The target is a cyclic nucleotide-binding domain-containing protein: MNALTKHSNIITSYSHSFQTPAKVEEKPVDIAGLALSVANSIANGDAQEQECPVTNRFAPGCYIREMFAPAGTLIIGKVHATEHFNILLKGKITVFTLEGEHTIEAPQTFTSLPGVQKVGFCHTDCIWQNIHPTQETDLEKIEAEVITETENMTEVLSILNKARGDLLCHG

The starting binder is a 65-residue miniprotein: MIPKHMKLLFRIMRVIKEYYKDNSDDDVEYTAFIEYDDDDPDRVRFYVIDSNGNEYPIKVSLFDL

A model of the two together, with the target as the first chain:
Amino acid sequence: MNALTKHSNIITSYSHSFQTPAKVEEKPVDIAGLALSVANSIANGDAQEQECPVTNRFAPGCYIREMFAPAGTLIIGKVHATEHFNILLKGKITVFTLEGEHTIEAPQTFTSLPGVQKVGFCHTDCIWQNIHPTQETDLEKIEAEVITETENMTEVLSILNKARGDLLCHG
Amino acid sequence: MIPKHMKLLFRIMRVIKEYYKDNSDDDVEYTAFIEYDDDDPDRVRFYVIDSNGNEYPIKVSLFDL
């Protein structure tokens, strides 16, 4: 079998030779599959889970989920059921979507459409806000309103919970 | 056998490699690796190695964006 990708230099030309030469905006990339591979890699000790602290902020009709992510963190997002605002308050982040990748430097405000799943990589410490119109203050109800459960999400969370439990018990 | 999300992972790892390069001395080089095992298709390793032999695993937060 092909072992060219094991311990050699990245075969940068190898990654290009797997694709057609054109830079095609292919729809849709299986980000749920990426989440599953990452969860398995964390469980196997091949990747590190990074905590990103969240502050929840409430005002009448508005909920803000504010996340701090350290430099060097890869973040795999949820799929949202609702259009919402995002603000990058601090830092520089590259966002990967089905349309390509975009590097955003704070301060930046933009919207996200429903059904989009993002992957972000933090070049610096980042502070990112999701801003949702809602009257709810119960986090479980808010999640049910604004998050779409995707394929593999339950399986991914199960893998992560098992891995976290094993570390705590034998820490 | 190539995982379905491999094209996305290649783009991600290129950005991560450049991150390490941009935050280092000019004479340190960085190589990104994606390793998969046909005998264990659930296992994919992705990491960066520098020219001094230091290995940097991916730090990841799931479902936080």

At the site, the binder's helix lies against target Leu34, Phe96 and Phe121, while its last strand pairs with the backbone of target Leu74 and Ile76. All structures and binding effects here are computed, not measured.

Each mutant is built on the template, the best design so far, and compared with it. Residues belong to the binder unless marked as the target's.

## Mutant 1

Does the I2T/P57V mutant lose affinity for the target?

Result: No, predicted affinity is preserved, and the starting design remains the template. Thr2 gives up target Phe18, while Val57 rests on target Asp46, which proline only grazes.

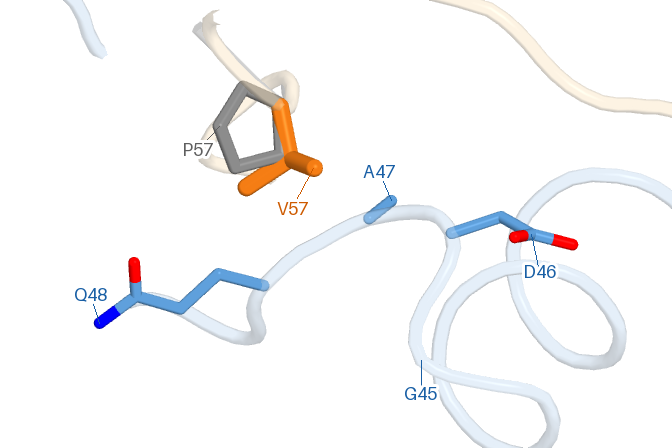
P57V near target Asp46 and Gln48, with the old side chain gray, the new one orange and target residues blue. In every panel, a dashed line is a polar contact in that particular model; the text goes by what most predictions agree on, which may be fewer bonds.

## Mutant 2

Is I12V/R43K/F46L expected to enhance or reduce affinity?

Result: It is expected to reduce it. Val12 keeps its partners, Lys43 loses the salt bridge to target Asp46, and Leu46 scarcely reaches target Val38 and Ser41. The missing aromatic bulk may contribute.

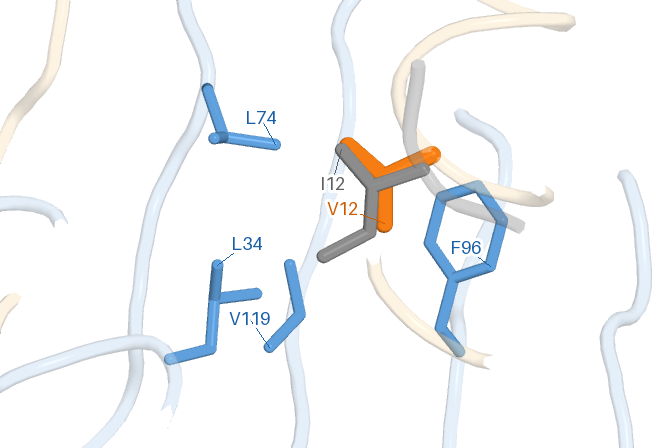
I12V near target Leu74 and Phe96.

## Mutant 3

Does F33L/R45K/D64W hold the target more tightly?

Result: Seemingly not; its modelled grip stays similar. The binder shifts and loses salt bridges from position 45 to target Asp46 and from position 64 to target Arg65. Trp64 lies against that arginine, perhaps compensating.

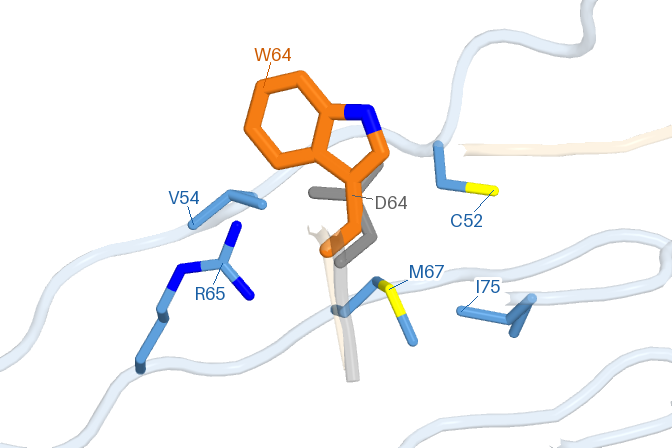
D64W near target Arg65 and Met67.

## Mutant 4

Is F33I/R43K/F63G worth making?

Result: Not for binding; no change is expected. Gly63 gives up the ring's contacts, including target Met153, Val156 and Leu157. In the shifted pose it adds a backbone hydrogen bond to target Lys78, possibly offsetting the loss.

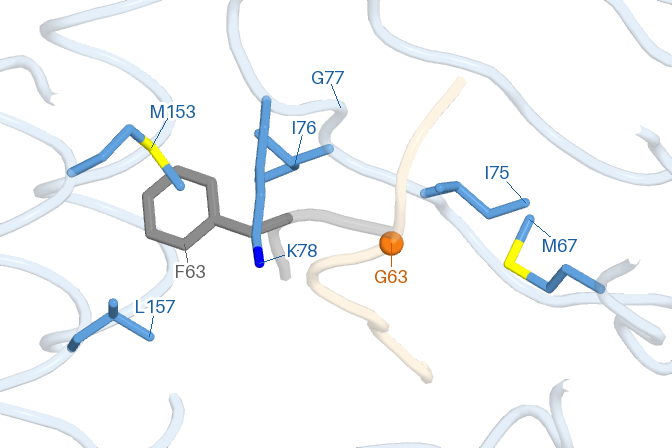
F63G near target Lys78, Met153 and Leu157.

## Mutant 5

Is T31V/R43Q/F63M better, worse or the same for binding?

Result: Worse, by prediction. Val31 leaves target Ile10, and Gln43 trades a salt bridge for a hydrogen bond to target Asn44. As the binder moves, Met63 meets target Cys52 and Met67, and Asp64 loses its backbone pairing with target Ile76.

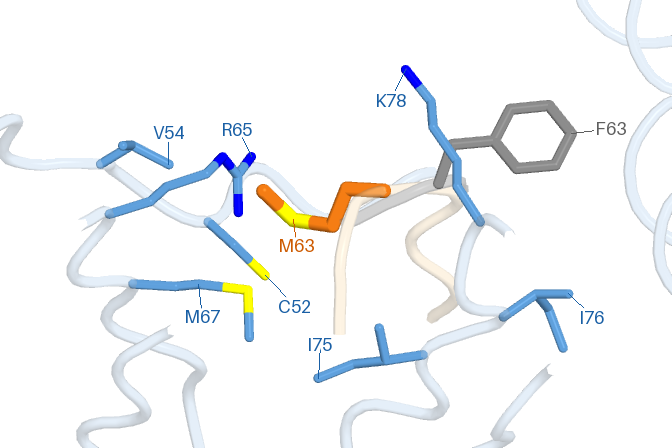
F63M near target Cys52 and Met67.

## Mutant 6

Is F10P/V15I/Y36H likely to harm binding?

Result: Yes, harm is predicted. Ile15 keeps target Phe96 and Phe121 but loses target Thr94. Neither Pro10 nor His36 makes a lasting contact, though proline, lacking a backbone NH, may disturb the helix.

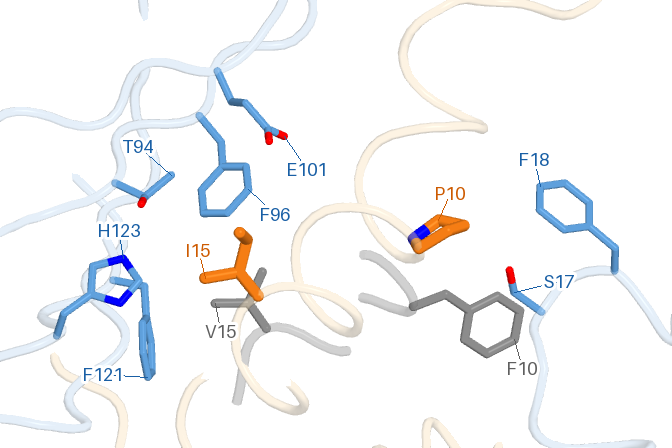
V15I and F10P, with target Phe18, Thr94, Phe96 and Phe121.

## Mutant 7

Does the L9F/F33T/K59Q mutant lose affinity?

Result: Yes, predicted affinity falls. Phe9 settles against target Leu34, Gln59 adds a hydrogen bond to target Gln48, and Thr33 loses only a glancing contact. These contacts do not explain the decline.

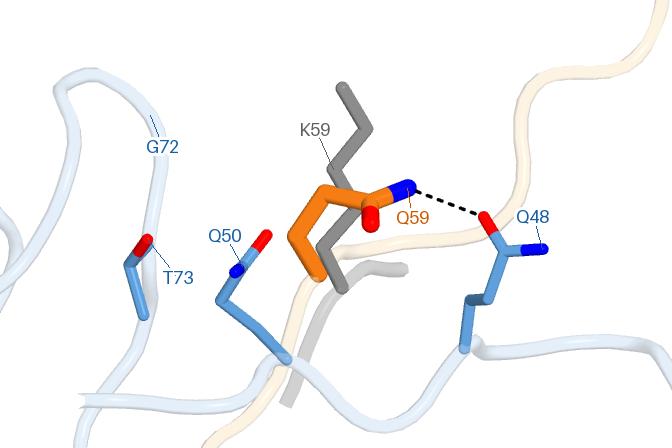
K59Q near target Gln48 and Gln50.

## Mutant 8

Is R45H/K59Y/L65Q expected to enhance or reduce affinity?

Result: It is expected to do neither. His45 loses the salt bridge to target Asp46, and Tyr59 retains lysine's contacts. In a shifted pose, Gln65 exchanges target Ile75, Lys118 and Trp128 for target Arg65 and Met67, suggesting an adaptable tail.

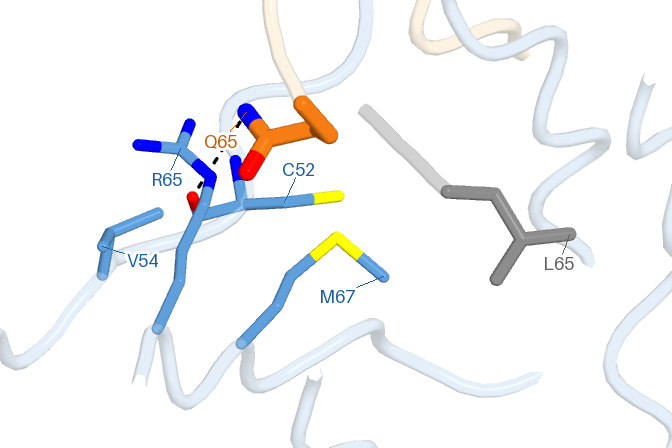
L65Q near target Arg65 and Met67, with the old binder overlaid on the new pose.

## Mutant 9

Does M1L/I58M/K59Q hold the target more tightly?

Result: Seemingly not; its modelled grip loosens. Met58 and Gln59 keep their backbone pairing, and Leu1 stays off the interface. The cost may be indirect: Ile12 leaves target Leu74, and Leu65 loses its backbone bond to target Lys78.

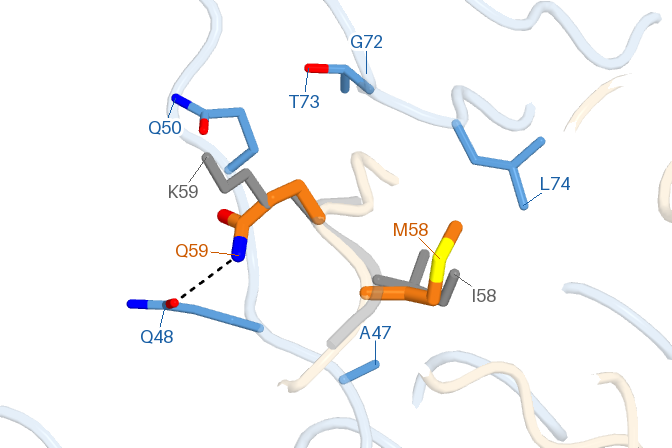
K59Q and I58M near target Gln48 and Leu74.

## Mutant 10

Is Y19M/I58L worth making?

Result: Probably not; binding is predicted to fall. Met19 keeps target Phe121 and His123 but loses target Gly72, while Leu58 gains target Leu74. Tyrosine's broad ring may cover its patch better than flexible methionine.

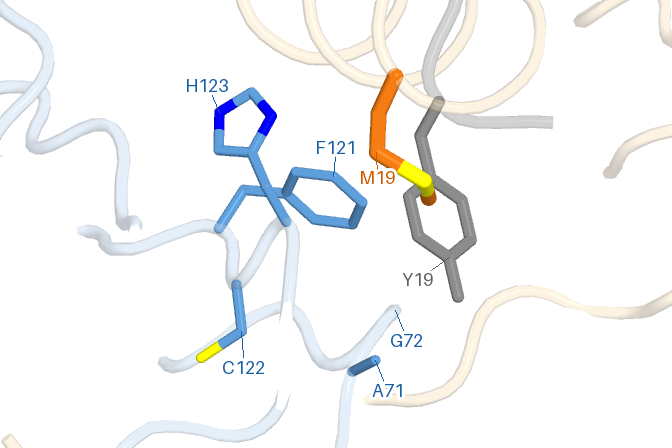
Y19M near target Gly72, Phe121 and His123.

## Mutant 11

Is I16W/K59Y/F63M better, worse or the same for binding?

Result: Far worse, by prediction. Trp16 and Tyr59 keep their partners, but the pose changes, Met63 again moves to target Cys52 and Met67, and Leu62 loses target Val38 and Ala39. Disrupted hydrophobic packing is a plausible cause, though no mutation is isolated.

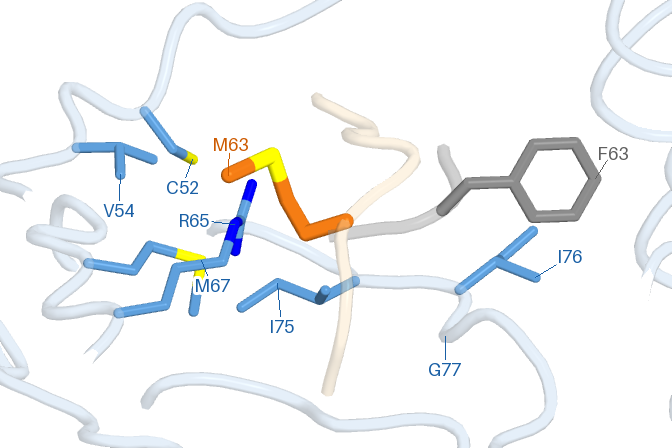
F63M near target Cys52, Met67 and Ile75.

## Mutant 12

Is L9F/T31V/V60I likely to harm binding?

Result: Yes, it is predicted to be harmful. Phe9 again meets target Leu34, Val31 leaves target Ile10, and Ile60 retains valine's contacts. L9F and T31V each appear in an earlier setback, making both suspects.

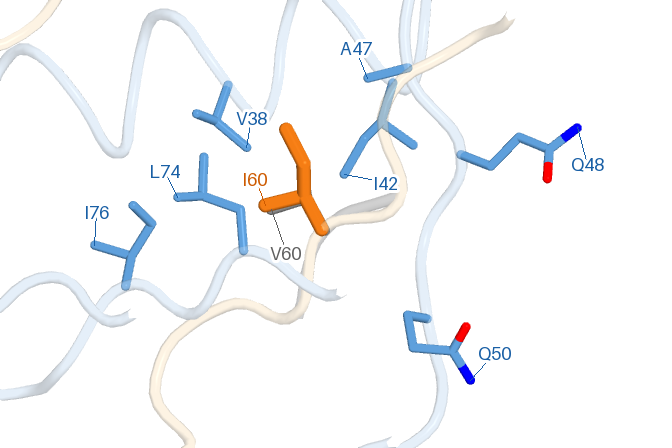
V60I near target Val38 and Leu74.

## Mutant 13

Does the F10Y/L62W mutant lose affinity?

Result: No, computed affinity is preserved. Tyr10 makes no lasting contact. The larger Trp62 additionally reaches target Ile42, Met153 and Val156, but the binder shifts and Phe63 loses the latter two, so gains and losses may cancel.

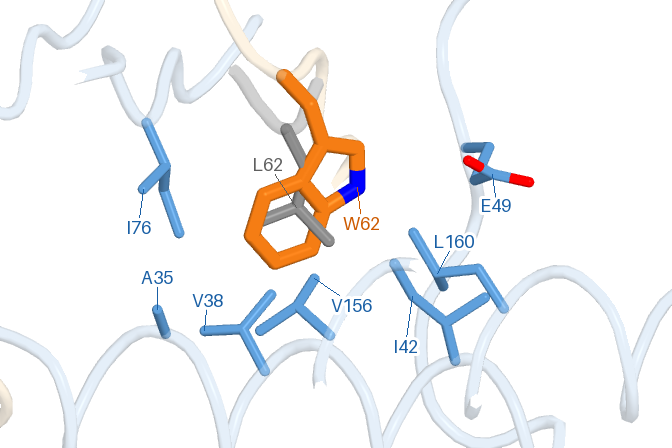
L62W near target Val38, Ile42 and Val156.

## Mutant 14

Is H5L/L62I expected to enhance or reduce affinity?

Result: Neither effect is expected. In an altered pose, Leu5 loses histidine's hydrogen bond to target Ser37 and moves onto target Pro28 and Val29. Ile62 keeps target Val38, Ala39 and Leu160, perhaps enough hydrophobic contact to serve.

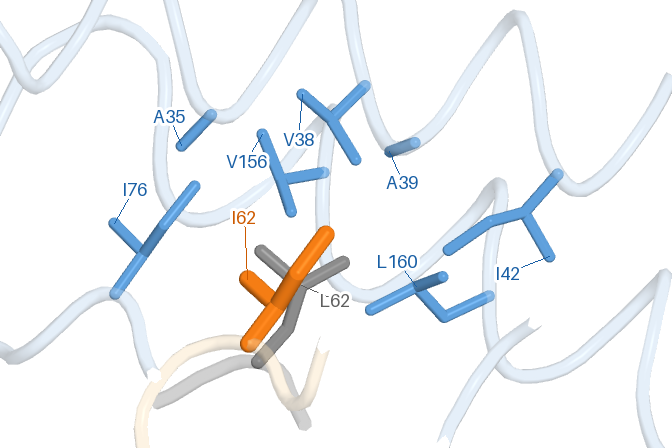
L62I near target Val38, Ala39 and Leu160.

## Mutant 15

Does K7L/R45K/F46Y hold the target more tightly?

Result: Seemingly yes; predicted binding improves, and this becomes the template. Tyr46 trades phenylalanine's packing for a hydrogen bond to target Ser37, while Leu7 and Lys45 lose salt bridges to target Glu26 and Asp46. The added hydroxyl may suit this polar spot, but its effect is not isolated.

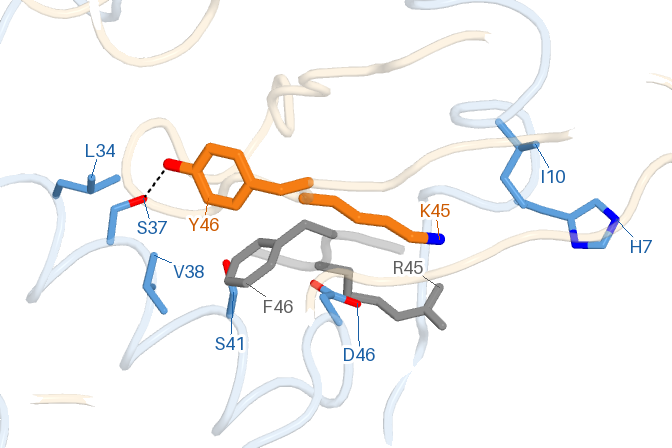
F46Y and R45K near target Ser37, Ser41 and Asp46.

## Mutant 16

Is L9D/I16Y/D38S worth making?

Result: Not for binding; no change is expected. Tyr16 gains target Leu74 and a hydrogen bond to the backbone of target Gly72. Against that, charged Asp9 withdraws from target Leu34, and Tyr46 loses its bond to target Ser37.

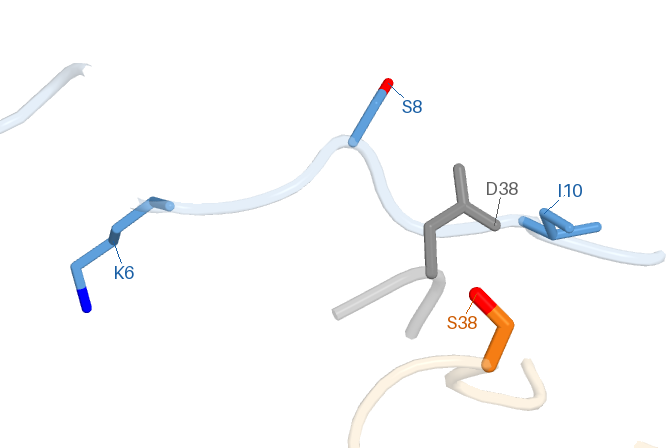
D38S near target Lys6, Ser8 and Ile10.

## Mutant 17

Is K59P/F63G better, worse or the same for binding?

Result: Worse, by prediction. The binder shifts, and Gly63 loses both the ring's packing and the backbone bond to target Ile76. Since mutant 4 tolerates F63G, rigid Pro59 may hinder the strand's adjustment, although it still pairs with target Leu74.

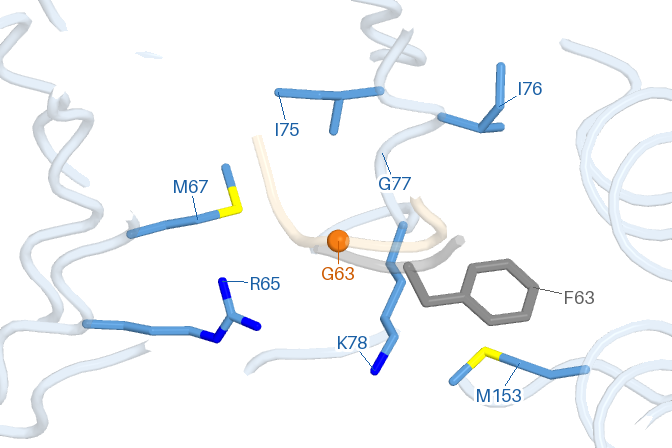
F63G near target Ile76, Lys78 and Met153.

## Mutant 18

Is R11F/K59E likely to harm binding?

Result: No, it is predicted to be neutral. Phe11 loses the salt bridge to target Glu101. Glu59 leaves target Gln48 and Gly72 but still pairs with target Leu74, suggesting that its backbone matters more than its charge.

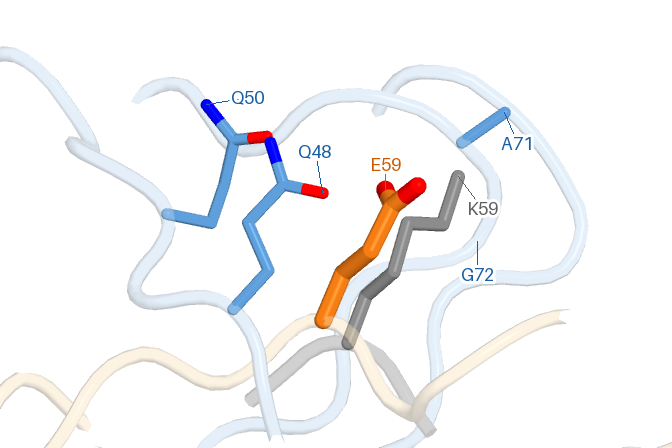
K59E near target Gln48 and Gly72.

## Mutant 19

Does the M6I/D42Y mutant lose affinity?

Result: No, it gains predicted affinity and becomes the template. Where aspartate only brushes target Asn40, Tyr42 bonds to it through its backbone and covers target Gly33 and Leu36. The pose adjusts, bringing Leu8 and Ile12 onto target Leu34. Ile6 makes no lasting contact, so added aromatic coverage is a plausible but unproven explanation.

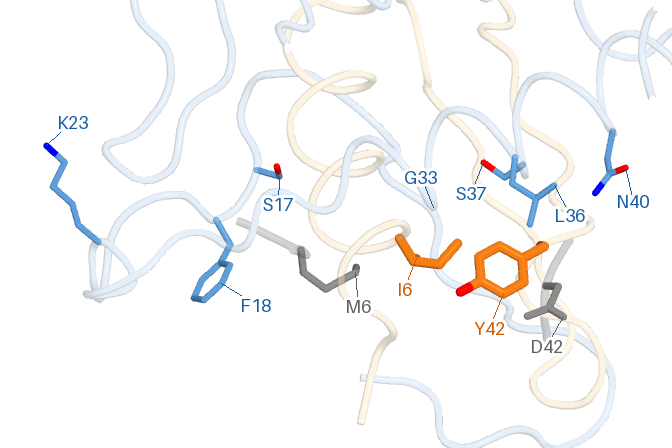
D42Y and M6I, with target Phe18, Gly33, Leu36 and Asn40.

## What this target wants

The best design overall carries M6I, K7L, D42Y, R45K and F46Y: MIPKHILLLFRIMRVIKEYYKDNSDDDVEYTAFIEYDDDDPYRVKYYVIDSNGNEYPIKVSLFDL

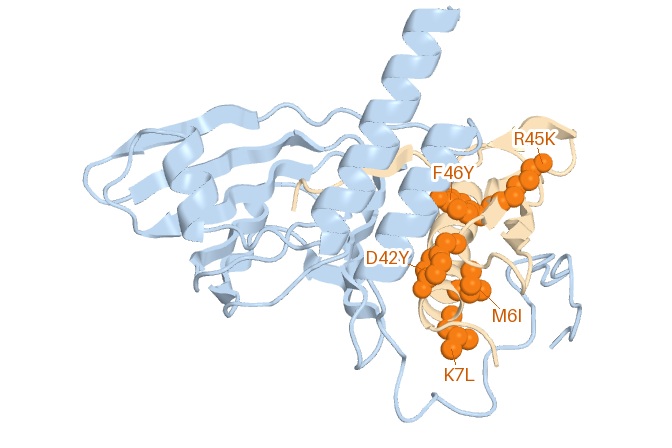
The final complex, with the target pale blue, the binder pale orange and side chains that differ from the start as orange spheres.

The predictions favor backbone pairing along binder positions 58 to 64, with hydrophobic Val60, Leu62 and Phe63 against the target's helices. Position 62 tolerates other large hydrophobic residues, and position 59 accepts tyrosine or glutamate. On the binder's helix, they favor aliphatic Leu8, Ile12 and Val15 and aromatic Tyr19, covering target Leu34, Phe96 and Phe121. Both predicted gains include a tyrosine, at position 42 or 46, beside the target helix bearing Ser37.

Individual salt bridges appear dispensable. The predictions disfavor proline at 10 or 59, methionine at 19 or 63, leucine at 46, replacing Ile58, and L9F, T31V or K59Q. Each comes with other mutations, so these cautions remain inferences.